Reshaping a minibinder for a Dokdonia glycosyltransferase

The target is a GT2 family glycosyltransferase from Dokdonia. The site is a mostly helical surface where leucines, isoleucines and phenylalanines lie among positively charged lysines and arginines.

Here is the target sequence: MLSILVPTYNYNIYPLIATIHEQLEAIAIPFEIIVSDDQSSLYTEENKEVNVFSHTKYLFQKQNLGRTKNREVLATTATYDWLLFLDADVVPATSSFIQNYIDELQQDIDVIYGGVSYQEKSPDSSTYLRWYYGKHRESQSIKKRLQQPCFIISQNLLIKKDFFLKANVSTENRYGLDNLFSHQLKVLNARIKHINNPIIHLGLEENTVFLKKTIEAVETTVYYEQKELMECTLSNLQKSYCLLEKRKITGLFLRLVTPFKKRIEKKLLSSSPSLFLFDIYKLHHYASLKKRVDA

And here is the starting design, an 82-residue minibinder: SLRRRIRRLRARVENAKTKDELFALLLELFVFFFRVVAALERLERRSGSPRDRRRRRRRRREIRRLFREVARVYQEALARLS

Predicted starting complex, target first:
Amino acid sequence: MLSILVPTYNYNIYPLIATIHEQLEAIAIPFEIIVSDDQSSLYTEENKEVNVFSHTKYLFQKQNLGRTKNREVLATTATYDWLLFLDADVVPATSSFIQNYIDELQQDIDVIYGGVSYQEKSPDSSTYLRWYYGKHRESQSIKKRLQQPCFIISQNLLIKKDFFLKANVSTENRYGLDNLFSHQLKVLNARIKHINNPIIHLGLEENTVFLKKTIEAVETTVYYEQKELMECTLSNLQKSYCLLEKRKITGLFLRLVTPFKKRIEKKLLSSSPSLFLFDIYKLHHYASLKKRVDA
Amino acid sequence: SLRRRIRRLRARVENAKTKDELFALLLELFVFFFRVVAALERLERRSGSPRDRRRRRRRRREIRRLFREVARVYQEALARLS
Repeated sequence: MLSILVPTYNYNIYPLIATIHEQLEAIAIPFEIIVSDDQSSLYTEENKEVNVFSHTKYLFQKQNLGRTKNREVLATTATYDWLLFLDADVVPATSSFIQNYIDELQQDIDVIYGGVSYQEKSPDSSTYLRWYYGKHRESQSIKKRLQQPCFIISQNLLIKKDFFLKANVSTENRYGLDNLFSHQLKVLNARIKHINNPIIHLGLEENTVFLKKTIEAVETTVYYEQKELMECTLSNLQKSYCLLEKRKITGLFLRLVTPFKKRIEKKLLSSSPSLFLFDIYKLHHYASLKKRVDA
Repeated sequence: SLRRRIRRLRARVENAKTKDELFALLLELFVFFFRVVAALERLERRSGSPRDRRRRRRRRREIRRLFREVARVYQEALARLS
């Protein structure tokens, strides 16, 4: 009784689907796998081959929707009440991945989040920042996740269909919508179970691309704060800004950091980036935006 | 003590000879600042007598004043080295 939903863009998902299908065949439950291709120009012939797997279908979208809208299309297409969202660029960490989720299903739970993980061996320097950030900030123990339980990553998310559709309040094509989704889980008082059932995230972006997307995510947060769709004290970034404001030193922070912005960027793109500087870089951009929009 | 650490940091900022030294001190400043703010937030969550609340307010004002002084010295050093 499980719909596996995979939004896909320019990635070879055949190995993922083969792995997931093999695990599902070993379990006597009704299932479906739906792959929704967001107008890829690469791997379309390889990806169409997933149609050979039972209860599996590959859909090619008529226009590029963006990942969040594509997930909504997948959710409305799904026939089962439990939806497992997997991004195209992940693999299950274990051969029991599906069984581990099935074992945790409960009527009084809305969301089950298995977590994310990264390879142990560091990658080449050009993608090091993404891996370093993910390994230290996204791969979190259950104990640490329970400190802020509404924060999930949609790369690996088991959720009831009706709850997903309520929480997915914006399908605008913007990077960083997981923060808005996590906010909606909090506002809706989602009953979230955190388990140790991770995927391994394989899609490591180039350092400059990741840094740019990080800034776009900050901009998305401010955008939805202004639309009153996101509270301004949910994330650690937002809380840090509130502390600067509470202590009346935001302007001072900006004046101190601005002269070194390029030096910070250089360090983040180096072979030995600092995650503390990463936090300062994000906070600097967030505070700059907040000063403009609150003026 | 907290006051002693802030004064030490201020002196190092005043004596900085290069922008690289100021950059390293900026990192130390913000690590220290956020640790102090976290400690103050924990203390503010505790209930207490009016005397305890007044003591906490005085401590917060003193710490803020000290950080603003370090920041002023920092900006002067940056202008000097520019």

The binder's second helix runs from target R263, across a hydrophobic patch around L256 and F276, to K246 and R247, and its third helix adds contacts alongside. Every structure here, and every verdict on binding, comes from computation rather than measurement. Each variant is made from the running best and compared with it, beginning with the starting design. Replacements always refer to the binder.

We begin with L40→I and E41→Q, a variant expected to be a weaker binder. Binder L40 rests against target R247, while E41 touches target L243 and forms salt bridges with K246 and R247. Glutamine lacks the charge for those bridges, a plausible cost, but the variant cannot be placed reliably on the target.

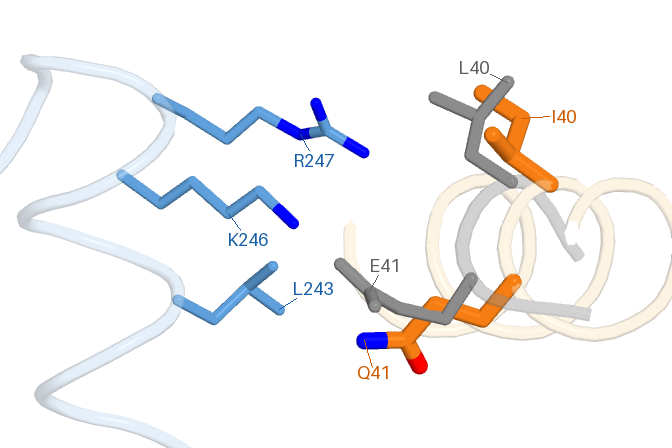
L40→I and E41→Q, with old side chains in gray, new ones in orange, and target L243, K246 and R247 in blue. The close-ups each come from a single predicted structure, whose polar contacts are dashed; some don't hold up in repeat predictions, and the text doesn't count them.

Next come L27→R and Y74→M, and the expectation is again a weaker binder. In the running best, L27 lies against target F276 and L277, and Y74 against target L256 and F260. Either a positive charge beside hydrophobic residues or the loss of an aromatic ring could hurt. There is no dependable model of the new contacts.

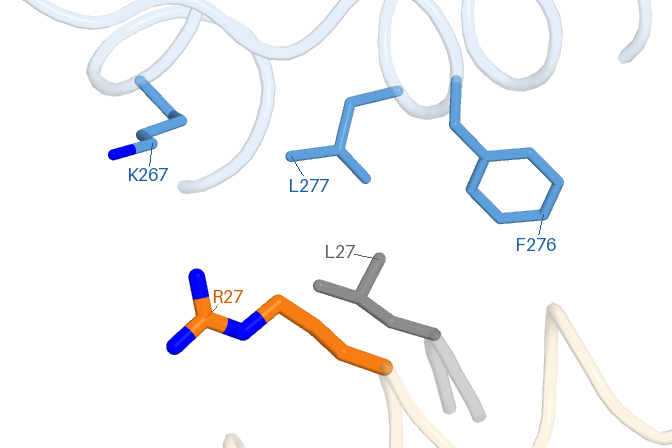
L27→R near target K267, F276 and L277, with the variant laid onto the earlier design's pose.

With F23→M and F30→M, we get a design that is expected to bind more weakly. Binder F23 nestles among target F260, R263, I264 and L277, and binder F30 among F253, L256, V257, F276 and I280. Flexible methionine may be a poor substitute for at least one ring, though how this variant sits is uncertain.

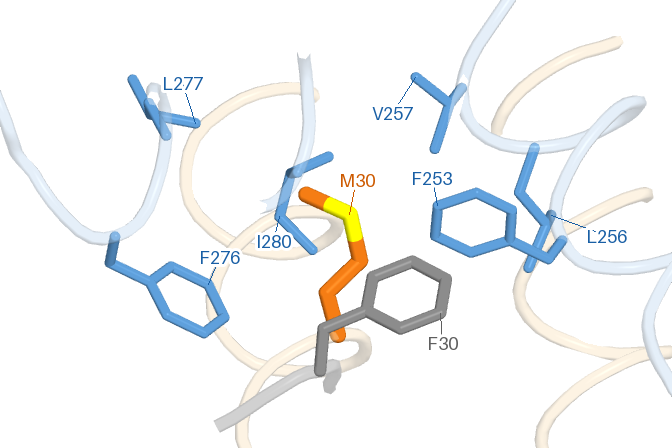
F30→M among target F253, L256, V257, F276 and I280, with the variant superimposed on the earlier design's pose.

Now take V31→R and V37→A. This variant is expected to be a much stronger binder, and it becomes the running best. Both positions keep their target partners, F276 for position 31 and L243 for position 37. Nearby, binder F34 gains target S240 and L283, and target V257 trades binder F30 for L26. Perhaps the smaller alanine lets the helix settle, or arginine lies favorably against the aromatic ring; we cannot separate the two.

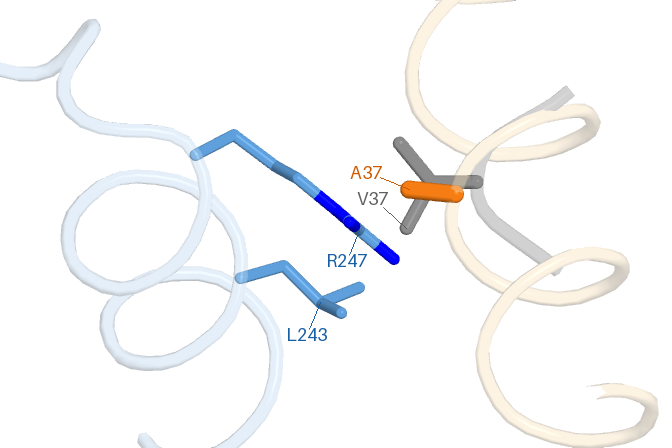
V37→A beside target L243 and R247.

R31→P with F33→D gives what is expected to be a far weaker binder. Beforehand, binder R31 touches target F276, and binder F33 meets L244, R247 and I249; afterwards, no trustworthy arrangement emerges. Proline tends to disrupt helices, and aspartate offers little hydrophobic surface, so either could be responsible.

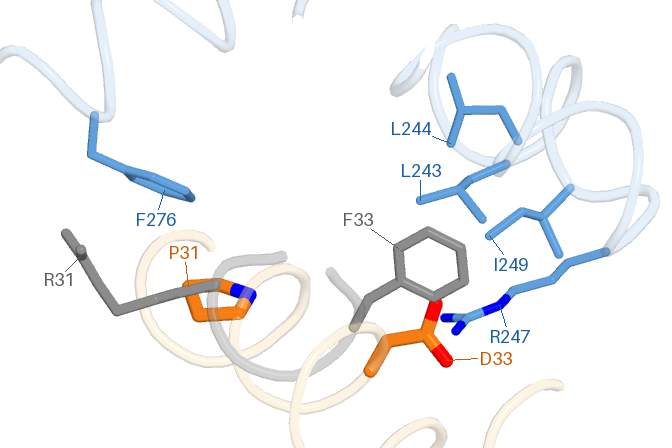
R31→P and F33→D with target L243, L244, R247, I249 and F276.

Combining F30→M with R68→E leaves predicted binding about the same, so the running best stays. Methionine keeps target F253 and exchanges L256 for F276 and I280. Glutamate gives up the hydrogen bonds that binder R68 makes to the target backbone at R247 and K248. Both replacements seem tolerable, unless their effects cancel.

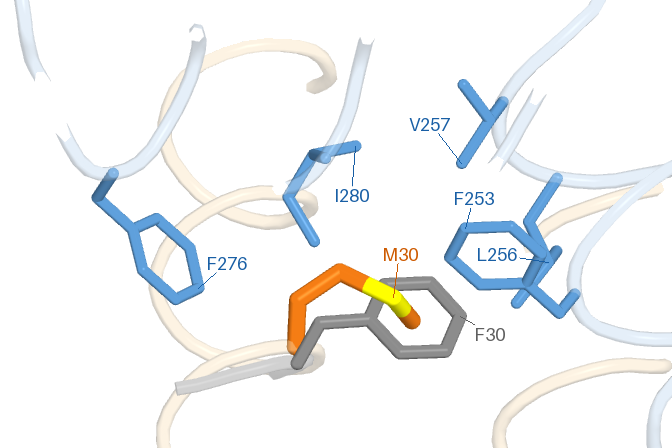
F30→M facing target F253, L256, V257, F276 and I280.

On its own, F33→Q is expected to make a much weaker binder. The phenylalanine lies against target L244, R247 and I249, whereas glutamine only grazes I249. Binder E41 also loses its salt bridge to target R247, and binder R68 its hydrogen bond to K248. A large hydrophobic side chain here apparently steadies the surrounding polar contacts.

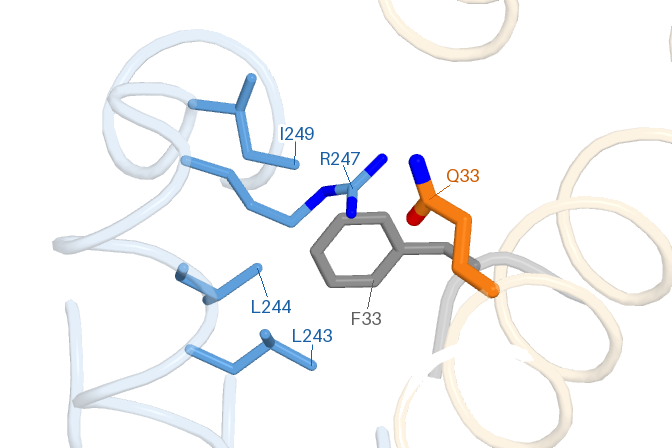
F33→Q next to target L243, L244, R247 and I249.

What about F33→W together with Y74→F? The result is expected to be a stronger binder, and both replacements carry forward. Tryptophan keeps the old ring's partners and also reaches target L243. Binder F74 keeps target L256 while exchanging F260 for L252. The larger ring at 33 plausibly covers its patch better, although removing the hydroxyl at 74 may contribute too.

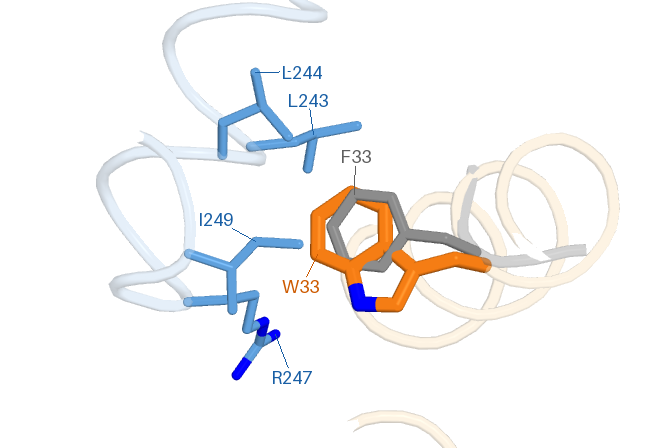
F33→W against target L243, L244, R247 and I249.

The variant carrying L40→R and F67→L is expected to bind far more weakly. Both original residues lean on target R247. The replacements put a positive charge beside that arginine and remove a ring from it. Repulsion is a reasonable guess, but the modelled complex is too uncertain to show it.

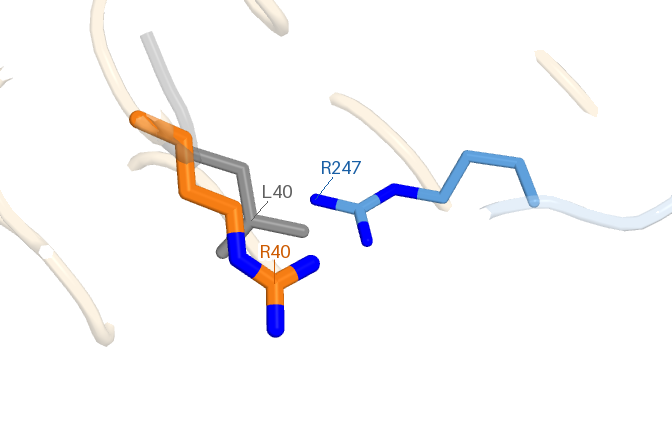
L40→R alongside target R247.

For E41→K with L81→R, the prediction is a much weaker binder. Binder E41 forms salt bridges with target K246 and R247, while lysine merely brushes R247. At binder position 81, leucine touches target F260 and arginine finds no lasting partner. Reversing a charge opposite two basic residues probably hurts, and the lost hydrophobic contact may add to it.

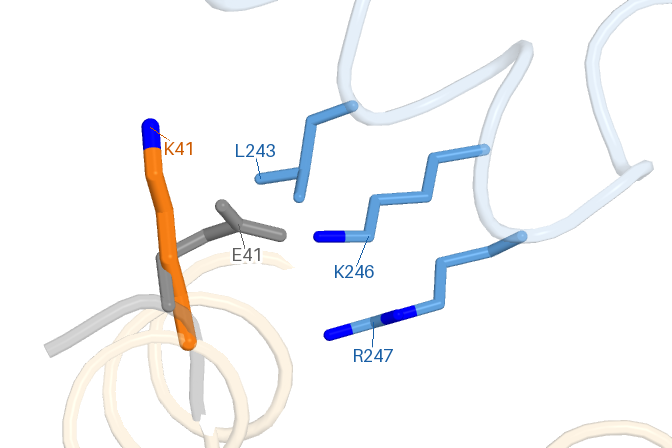
E41→K opposite target L243, K246 and R247.

Then we have L27→G and R31→A, expected to yield a far weaker binder. Alanine still touches target F276, but glycine gives up nearly all of leucine's contact with F276 and L277. Further along, binder W33 loses target L243 and L244. Glycine may loosen the helix, or arginine's long side chain may be missed.

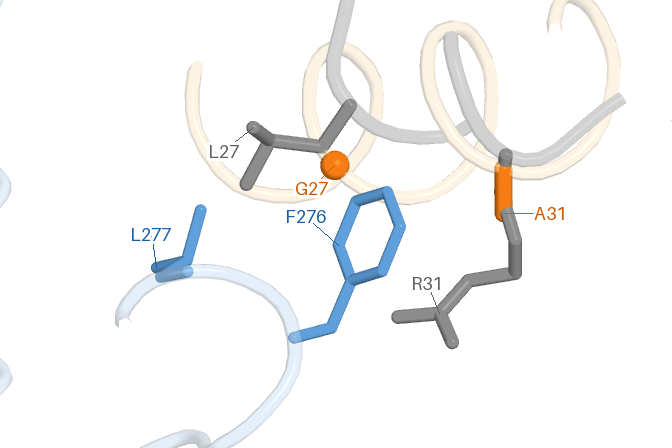
L27→G and R31→A by target F276 and L277.

A single replacement, F23→W, is predicted to weaken binding greatly. Tryptophan retains target R263, I264 and L277 but loses F260. Contacts shift elsewhere as well, with binder L27 leaving target F276 and binder F34 leaving S240. This suggests that the larger ring fits poorly and nudges the whole helix.

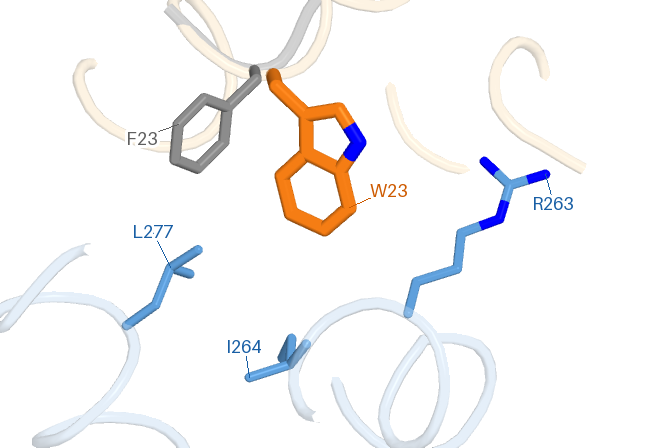
F23→W with target R263, I264 and L277, the old binder laid onto the new pose.

Another single replacement, L27→D, is expected to produce a stronger binder, which becomes the running best. Aspartate hardly reaches target F276 and L277, leucine's former partners, so its own contacts do not explain the gain. However, binder F30 and F34 now both meet target F276, and binder L26 gains V257, while some third-helix contacts disappear. The short side chain may let neighboring rings settle without glycine's flexibility, and its negative charge may suit this basic site.

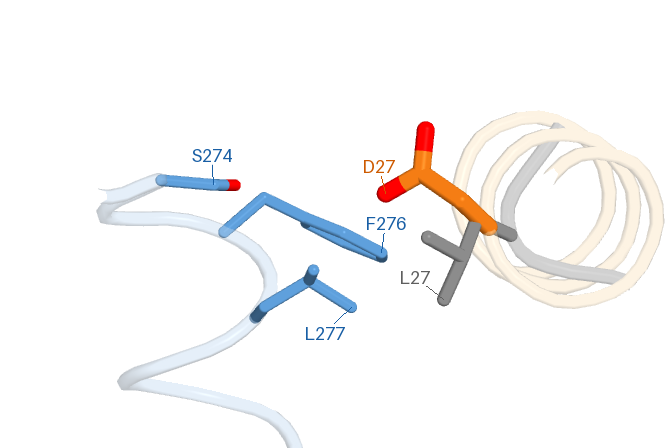
L27→D near target S274, F276 and L277.

Pair F30→L with E41→N, and we expect a much weaker binder. Leucine keeps target F276 but exchanges F253, L256 and V257 for F260 and I280. Asparagine offers a hydrogen bond to target K246 in place of glutamate's salt bridges, and the distant bridge from binder D20 to target R263 also goes. Altered packing and lost charge pairing could both matter.

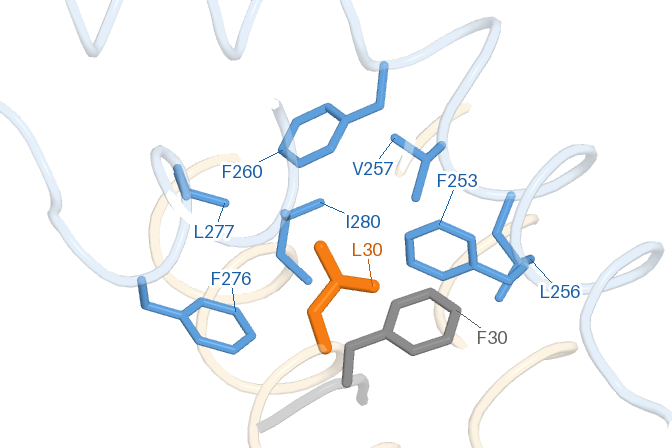
F30→L amid target F253, L256, V257, F260, F276 and I280.

With L26→M and S82→Q, the variant is expected to be an about equally strong binder, and neither replacement is kept. Methionine stays on target F260 and swaps L256 and V257 for I264, seemingly an even hydrophobic trade. Position 82, at the binder's tip, has no consistent target contact either way.

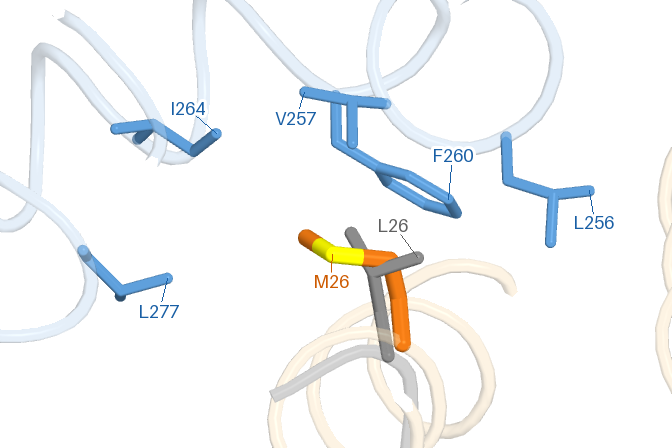
L26→M with target L256, V257, F260, I264 and L277.

L22→S and E41→N together are expected to give a far weaker binder. Serine scarcely reaches target F260, which leucine rests against, and asparagine again replaces the salt bridges with a hydrogen bond to target K246. Every variant that removes the negative charge at 41 fares worse, which points to that charge, although it is never changed alone.

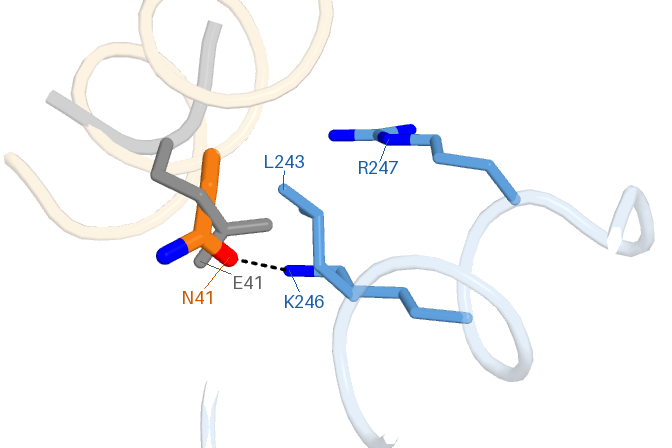
E41→N facing target L243, K246 and R247.

The best design overall therefore carries L27→D, V31→R, F33→W, V37→A and Y74→F. It is expected to be a much stronger binder than the starting design, and its interface is modelled with confidence.

Here is its sequence: SLRRRIRRLRARVENAKTKDELFALLDELFRFWFRVAAALERLERRSGSPRDRRRRRRRRREIRRLFREVARVFQEALARLS

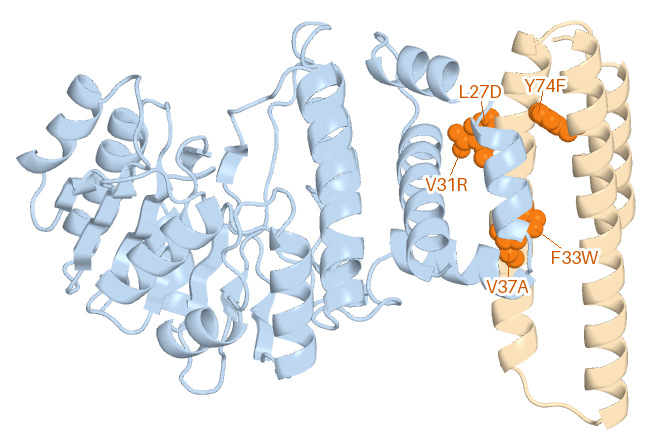
The whole final complex, with the target in pale blue, the binder in pale orange, and side chains that differ from the start as orange spheres.

So what does this target want? The predictions favor a helix with an aromatic center and acidic ends. Binder F23 sits by target F260 and I264, binder F30 and F34 meet F276, and binder W33 covers L243, L244 and I249. Size matters locally: position 23 prefers phenylalanine to tryptophan, position 33 accommodates tryptophan, and methionine appears tolerable at 26 and 30. At the ends, binder D20 pairs with target R263, and binder E41 and E44 with K246 and R247, although D20 and E44 are never varied.

Between the rings, the predictions favor aspartate over leucine at 27, and arginine at 31 together with alanine at 37, with hydrophobic support from F74 and L78 on the third helix. They argue against a small or polar side chain at 33. On the less direct evidence of paired replacements, they also advise against losing the negative charge at 41, adding positive charge opposite target R247, and putting proline or glycine into the binding helix.